# Nanobody variants against YybR

The target is the putative HTH-type transcriptional regulator YybR from Corynebacterium.

Target sequence: MASAENHTNGTCPIAASLELLGEKWTLLILRDLYLGHTKFNEIEHSLGCPRNLLSTRLRKLTEAGILTKEEYKEQGSRTRAAYALTPKGHDLAPILEALQNWGIKHVPGTQQNPPVPHPPAKG

Starting nanobody (VHH), numbered sequentially along the chain: EVQLVESGGGLVQPGRSLTLSCAASGFDFSTSTMGWYRQAPGKQRELVAAILRSLTRYADSVKGRFTISRDNAKNSIYLQMNSLRPEDTALYYCAAVELVESFSIYWGQGTQVTVSS

This is the structural model for those sequences.
């Protein structure tokens, strides 16, 4: 019985997930994508994330199959990038939801913002 | 295919309330990001509120006054607008953001909200 290893960190699902998600800015970038900021400049301005880090994080998420990158042109003639979630990427939404809820409950300053009421529907 | 039908806009006095509604069809509503955007004359279209599942986001200028909600059974979102101000005057658009496999934003026709004495 020479092998006593029954597992490695490389097969732990949480550790493997953190290789993709555990860097600064990554979950905030995903939040912005989920909530409508899909272009590089939109995310940069929303987060104040340094451009080099944002570029690196988006490339890593794309290489991991969490995002796809689409090119488009705007007035001013430069080619720009927009990002779309893959089904793999969309599956991360419950993680962000849980993190938001934990932060509201436990992180000072966020608890001082009362929940927004749900108004009655009007047709 | 994709249809977004806004309603509820109008002319109101400052301090009053309006509720906007948007009925959606032609896509998988329950897993999509939905939102309200607005565009005032001479300004760029801006996000007012967005919702995906229970995740919500609001523009700073409307936080605490506006509430976005969704009803998956009716394929609808709503925007409750309380304490309306003249600077809330804009054309309000319902938006559906398709984020899976390709990027697409689908816009409604817009509903005008005018806050004026």

All structures and binding outcomes here come from computational prediction, not from measurement.

## R53→K + T56→R

Introducing R53→K + T56→R into CDR2 decreases predicted affinity. In the starting design, binder R53 forms a salt bridge with target E97, while T56 only grazes target L35 and Q100. The variant cannot be placed reliably on the target, and neither edit can be blamed alone. The starting design remains the parent, the best design so far on which each variant is built.

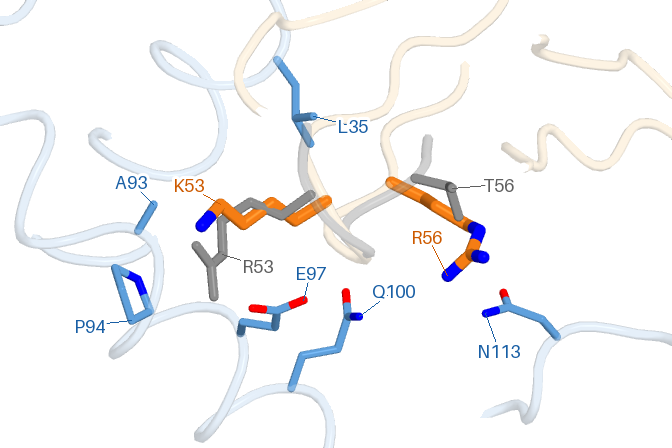
Close-up of R53→K + T56→R near target L35, E97 and Q100, with old side chains in gray, new ones in orange and target residues in blue. Only one of the repeated predictions is pictured each time, with dashes for its possible hydrogen bonds; the discussion ignores those that don't recur across predictions.

## A50→G

A50→G is flagged as probably neutral for predicted affinity. The methyl group of A50 in CDR2 rests against target L35, which glycine hardly reaches. Elsewhere, binder R57 gains a hydrogen bond to the backbone of target S46. The methyl contact appears dispensable, but the edit is not kept.

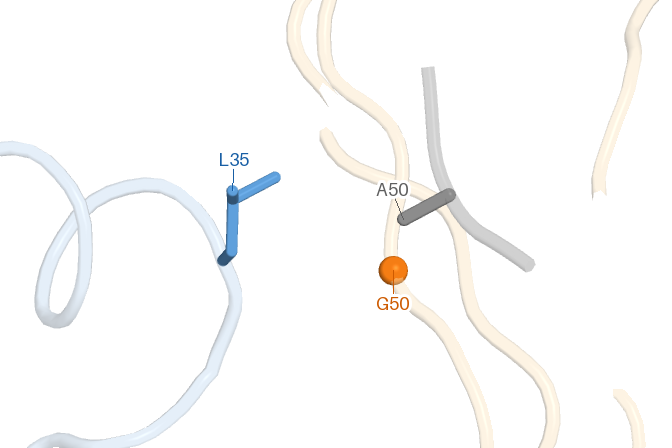
Close-up of A50→G beside target L35.

## F103→V

Once F103→V is in place, the binder is predicted to bind far more tightly. Phenylalanine at this CDR3 position contacts target T38, whereas valine fits against both T38 and A84. Binder T56 also gains a backbone hydrogen bond to target R31. A compact, branched side chain may suit these small target residues better than an aromatic ring does. This variant becomes the parent.

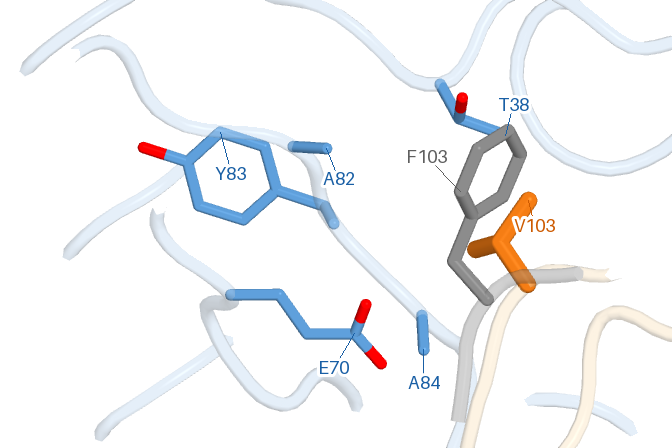
Close-up of F103→V with target T38, Y83 and A84.

## L55→I

Against the parent, L55→I is predicted to leave binding about the same. Leucine in CDR2 lies against target L35, L96 and Q100. Isoleucine keeps L96 and trades the others for target R31 and E97, suggesting that the site accepts either aliphatic shape. New backbone hydrogen bonds from framework G64 and F66 to target N113 bring no evident net benefit, and L55 stays.

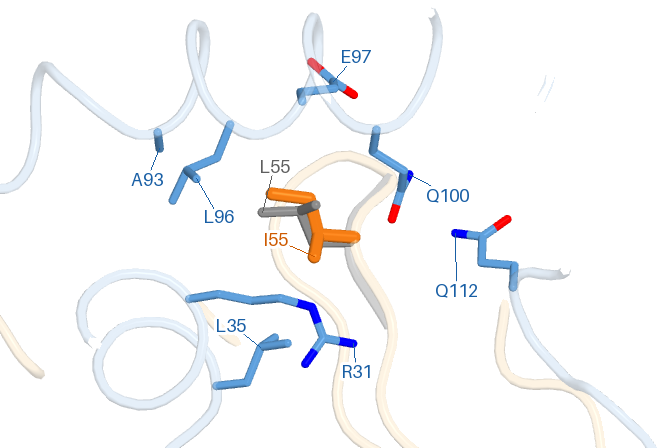
Close-up of L55→I among target R31, L35, L96, E97 and Q100.

## L55→Q + T56→F

If L55→Q + T56→F is made, predicted binding drops sharply. The parent's L55 sits against target L35, L96 and Q100, and its T56 makes a backbone hydrogen bond to target R31. The variant yields no dependable bound structure. A polar amide beside the target leucines or a bulky ring next door could each be responsible, and both edits are discarded.

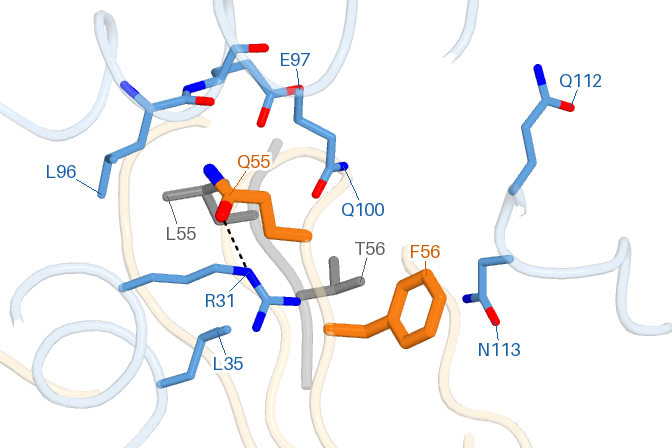
Close-up of L55→Q + T56→F with target R31, L35, L96 and Q100.

## S54→D + V103→Y

Introducing S54→D + V103→Y greatly decreases predicted affinity. In the parent, CDR2 residue S54 hydrogen-bonds to target E97 and Q100, and V103 fits against target T38 and A84. The variant's placement is uncertain. Aspartate may be repelled by E97, and tyrosine restores aromatic bulk where valine did better, but the effects cannot be separated. The parent stands.

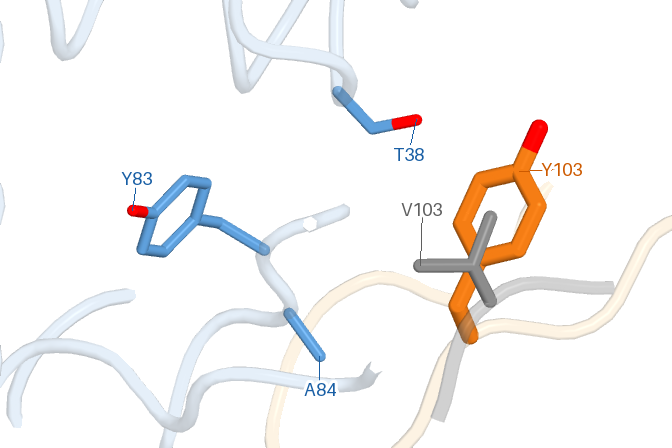
Close-up of V103→Y, laid onto the parent's pose, with target T38, Y83 and A84.

## E101→R

E101→R is flagged for a predicted loss of affinity. Both residues at this CDR3 position make a main-chain hydrogen bond with target L85 and lean on P87. The losses lie elsewhere: binder T31 gives up its backbone hydrogen bond to target H90, while binder R53 and R57 lose contact with target A93 and H37, respectively. The long cationic side chain may shift how the binder sits, and it is not retained.

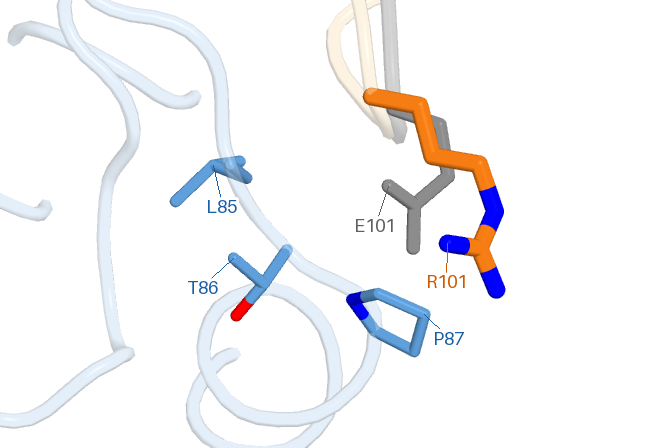
Close-up of E101→R alongside target L85, T86 and P87.

## S54→G + L55→R

With S54→G + L55→R in place, the binder is expected to bind far more loosely. Glycine removes the hydroxyl that bonds to target E97, and arginine puts a charge where leucine met target L35 and L96. Either could be disruptive, but no trustworthy complex emerges to show new contacts. Neither edit is carried forward.

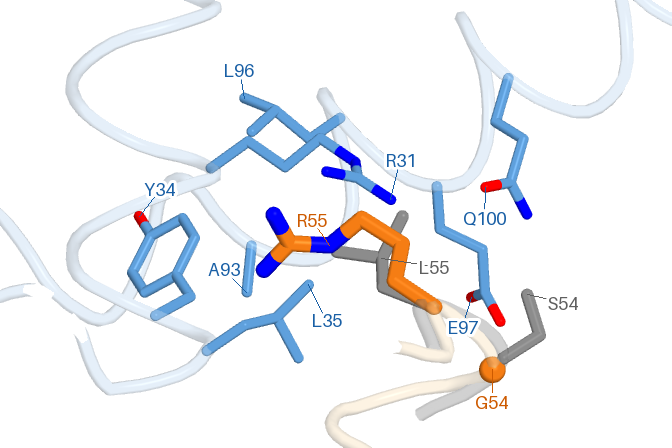
Close-up of S54→G + L55→R, laid onto the parent's pose, with target L35, L96, E97 and Q100.

## R53→G

Against the parent, R53→G is predicted to give a poorer binder. Arginine stretches across target A93, P94 and E97 and pairs with the E97 carboxylate, while glycine merely brushes E97. Binder S54, T56 and R57 also lose contacts with target E97, R31 and H37, respectively. New contacts from binder T33 to target L35 and from binder F66 to target N113 apparently do not compensate, so the edit is dropped.

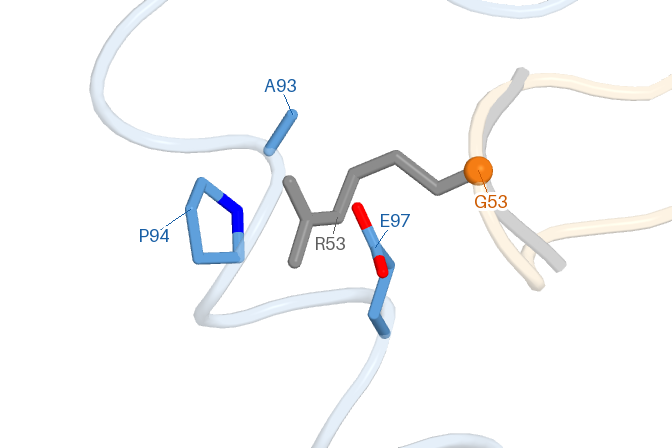
Close-up of R53→G facing target A93, P94 and E97.

## L52→M + L55→Q

If L52→M + L55→Q is made in CDR2, computed binding falls steeply. The parent's L52 contacts target Y34, and its L55 meets target L35, L96 and Q100. The variant has no well-defined binding mode and is set aside. Both variants containing Q55 fare badly, which suggests a need for a hydrophobic residue there, although neither tests that edit alone.

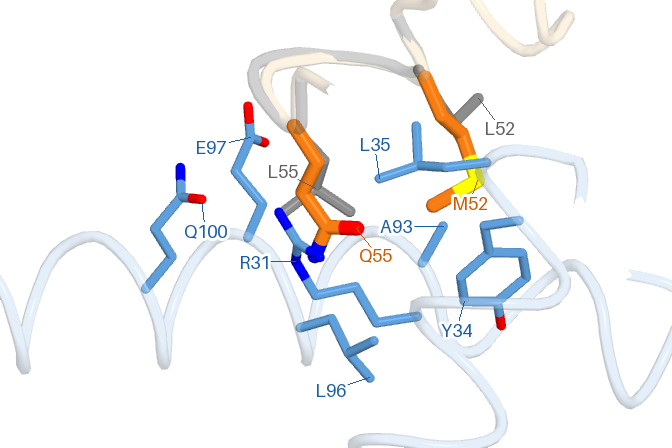
Close-up of L52→M + L55→Q, laid onto the parent's pose, with target Y34, L35 and L96.

## R53→V

Introducing R53→V decreases predicted affinity by a large margin. Valine still touches target E97 but loses the salt bridge and the contacts with A93 and P94, probably because it is too short to span this helical surface. The contacts do not explain why it fares worse than glycine. The parent is unchanged.

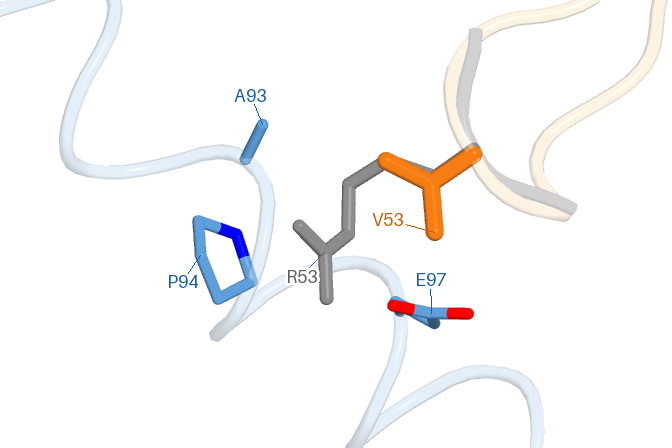
Close-up of R53→V with target A93, P94 and E97.

## R53→Y

R53→Y is flagged for a predicted gain in affinity. Tyrosine keeps the packing against target A93 and P94 while giving up the salt bridge to E97. Covering this nonpolar patch, which neither glycine nor valine does, therefore seems to matter more than charge. Aromatic rings also tend to stack well against proline. Y53 joins V103 in the parent.

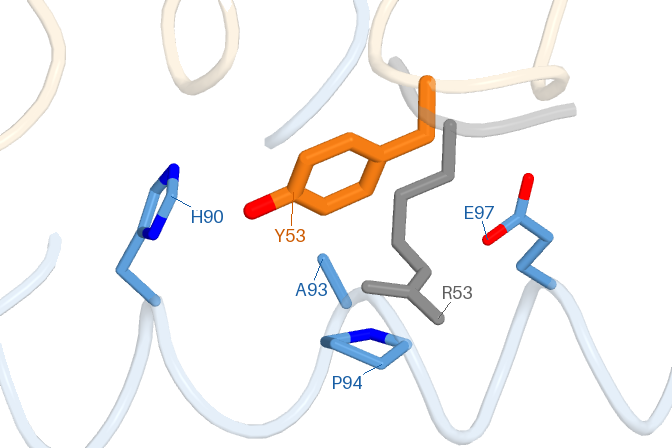
Close-up of R53→Y with target H90, A93, P94 and E97.

## E101→L

Once E101→L is made, the binder is predicted to bind much as before. Leucine preserves both the main-chain hydrogen bond with target L85 and the contact with P87. The negative charge thus appears unnecessary, although the arginine variant shows that the side chain still matters. The parent keeps E101.

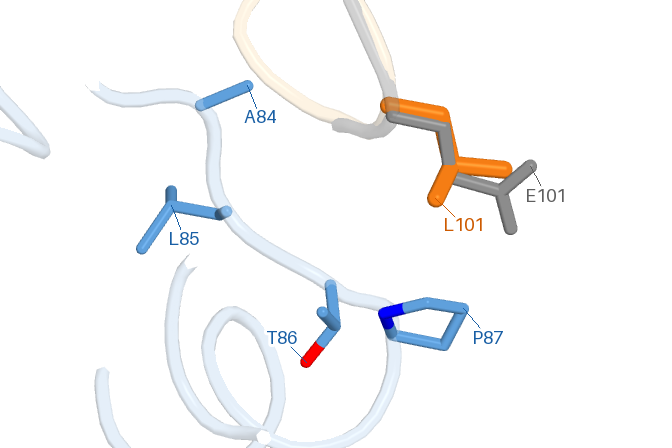
Close-up of E101→L alongside target A84, L85, T86 and P87.

## T31→R + V97→L

Against the parent, T31→R + V97→L is predicted to give a better binder. In CDR1, the new R31 retains threonine's backbone hydrogen bond to target H90, adds packing against that histidine and forms a salt bridge with target D91. In CDR3, V97 has no consistent target contact, and L97 only skims target G36. The contacts point to the arginine, but no variant isolates it, so the gain belongs to the pair. Both edits enter the parent.

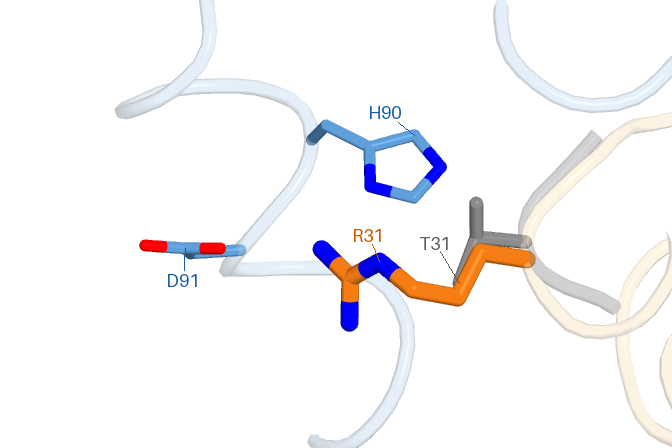
Close-up of T31→R with target H90 and D91.

## T33→F

If T33→F is made in CDR1, predicted binding goes down sharply. Threonine hydrogen-bonds to the backbone of target Y34. Phenylalanine has no hydroxyl to do so, and its ring may crowd the site. This remains an inference because the variant cannot be positioned with confidence. T33 stays.

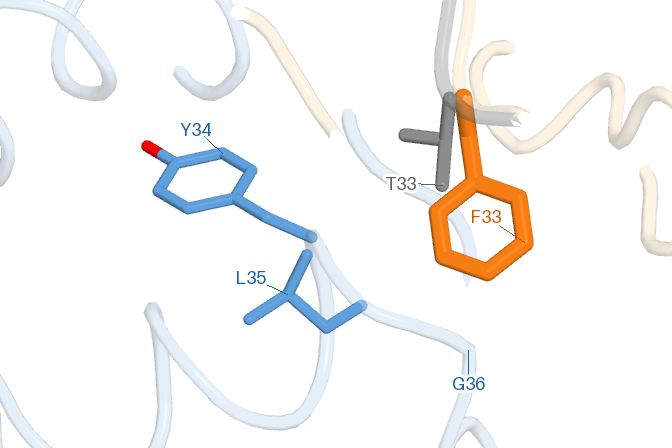
Close-up of T33→F, laid onto the parent's pose, with target Y34, L35 and G36.

## S102→N

Introducing S102→N leaves predicted affinity essentially unchanged. Serine in CDR3 makes only glancing contact with target A84, and asparagine does little more with target E70 and A84. The position appears peripheral to the interface, and the edit is not kept.

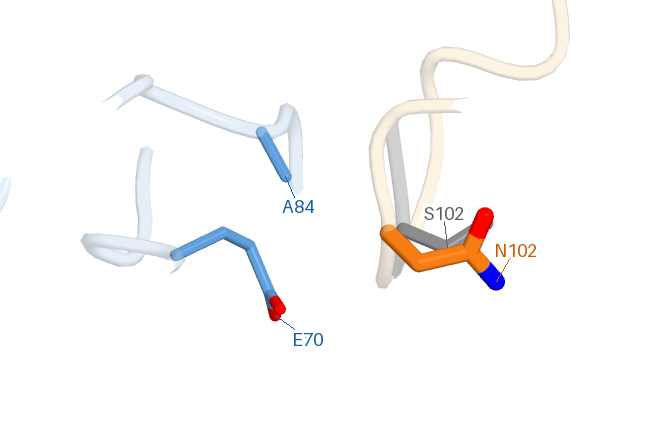
Close-up of S102→N near target E70 and A84.

## S54→T

S54→T is flagged as making little difference to predicted affinity. Threonine preserves the backbone hydrogen bonds to target E97, Q100 and Q112 and the side-chain bond to E97, though it loses serine's packing against E97. The shared hydroxyl probably accounts for the tolerance. The parent keeps S54.

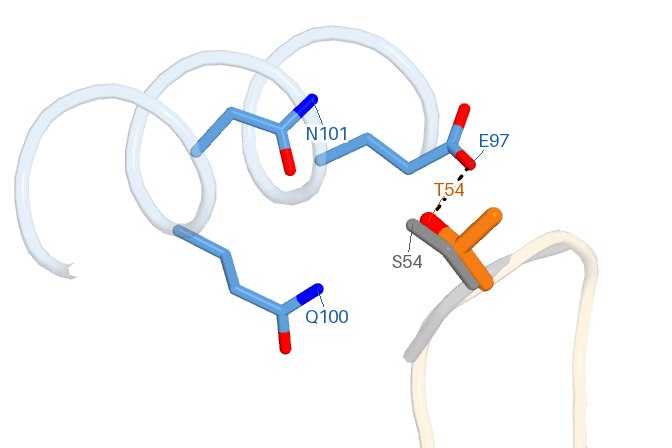
Close-up of S54→T with target E97, Q100 and N101.

## T33→I + L99→M

With T33→I + L99→M in place, the binder is predicted to bind far more loosely. Isoleucine touches target Y34 but cannot reproduce threonine's hydrogen bond to its backbone. In CDR3, L99 lies against target Y34 and makes a main-chain hydrogen bond with target L85, whereas methionine keeps only a faint contact with L85. Binder V100 and E101 also lose their packing against target H90 and P87, respectively, suggesting that the loop loosens. The loss cannot be assigned to either edit, and neither is kept.

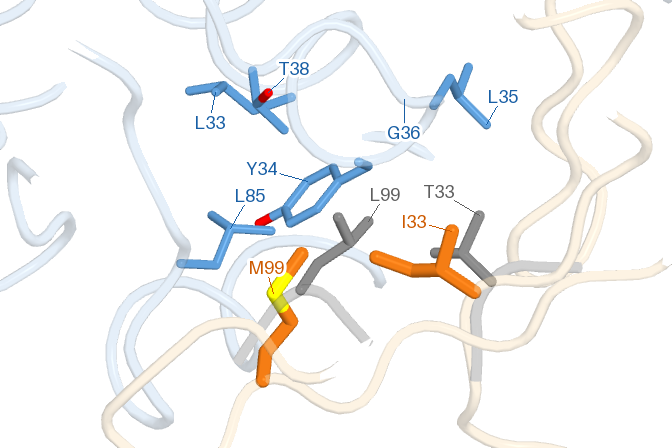
Close-up of T33→I + L99→M with target Y34, L35 and L85.

## The best design and what YybR favors

The best design carries T31→R + R53→Y + V97→L + F103→V. It is predicted to bind far better than the starting nanobody, and its interface is modelled with confidence.

Final sequence: EVQLVESGGGLVQPGRSLTLSCAASGFDFSRSTMGWYRQAPGKQRELVAAILYSLTRYADSVKGRFTISRDNAKNSIYLQMNSLRPEDTALYYCAALELVESVSIYWGQGTQVTVSS

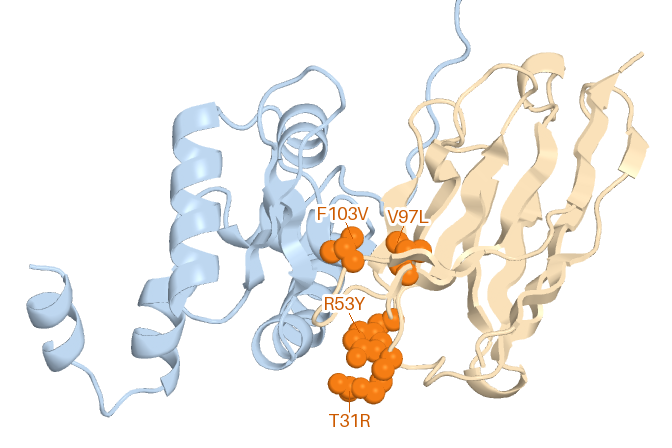
The whole final complex, with the target in pale blue, the binder in pale orange and side chains that differ from the start as orange spheres.

Along the target helix from H90 to Q100, the predictions favor a side chain at binder position 53 large enough to cover target A93 and P94, with tyrosine the best of those tried. They also favor a small hydroxyl residue at 54 to bond with target E97, and leucine or isoleucine at 55 against target L96. Arginine at binder position 31 reaches target D91 and is favored in combination with binder L97.

Around target Y34 and the strand containing L85, the preferred designs combine backbone hydrogen bonds with close packing. Binder T33 bonds to the Y34 backbone, binder L52 and L99 rest against that tyrosine, and the main chains of binder L99 and E101 pair with target L85. A compact valine at 103, against target T38 and A84, gives the largest predicted gain. Binder positions 50 and 102 tolerate the small changes tried.

The predictions argue against glycine or valine at binder position 53, phenylalanine at 33 or 103, and arginine at 101. On the weaker evidence of paired edits, they also disfavor polar or charged residues at 55, loss of the hydroxyl at 54, and replacing T33 and L99 together.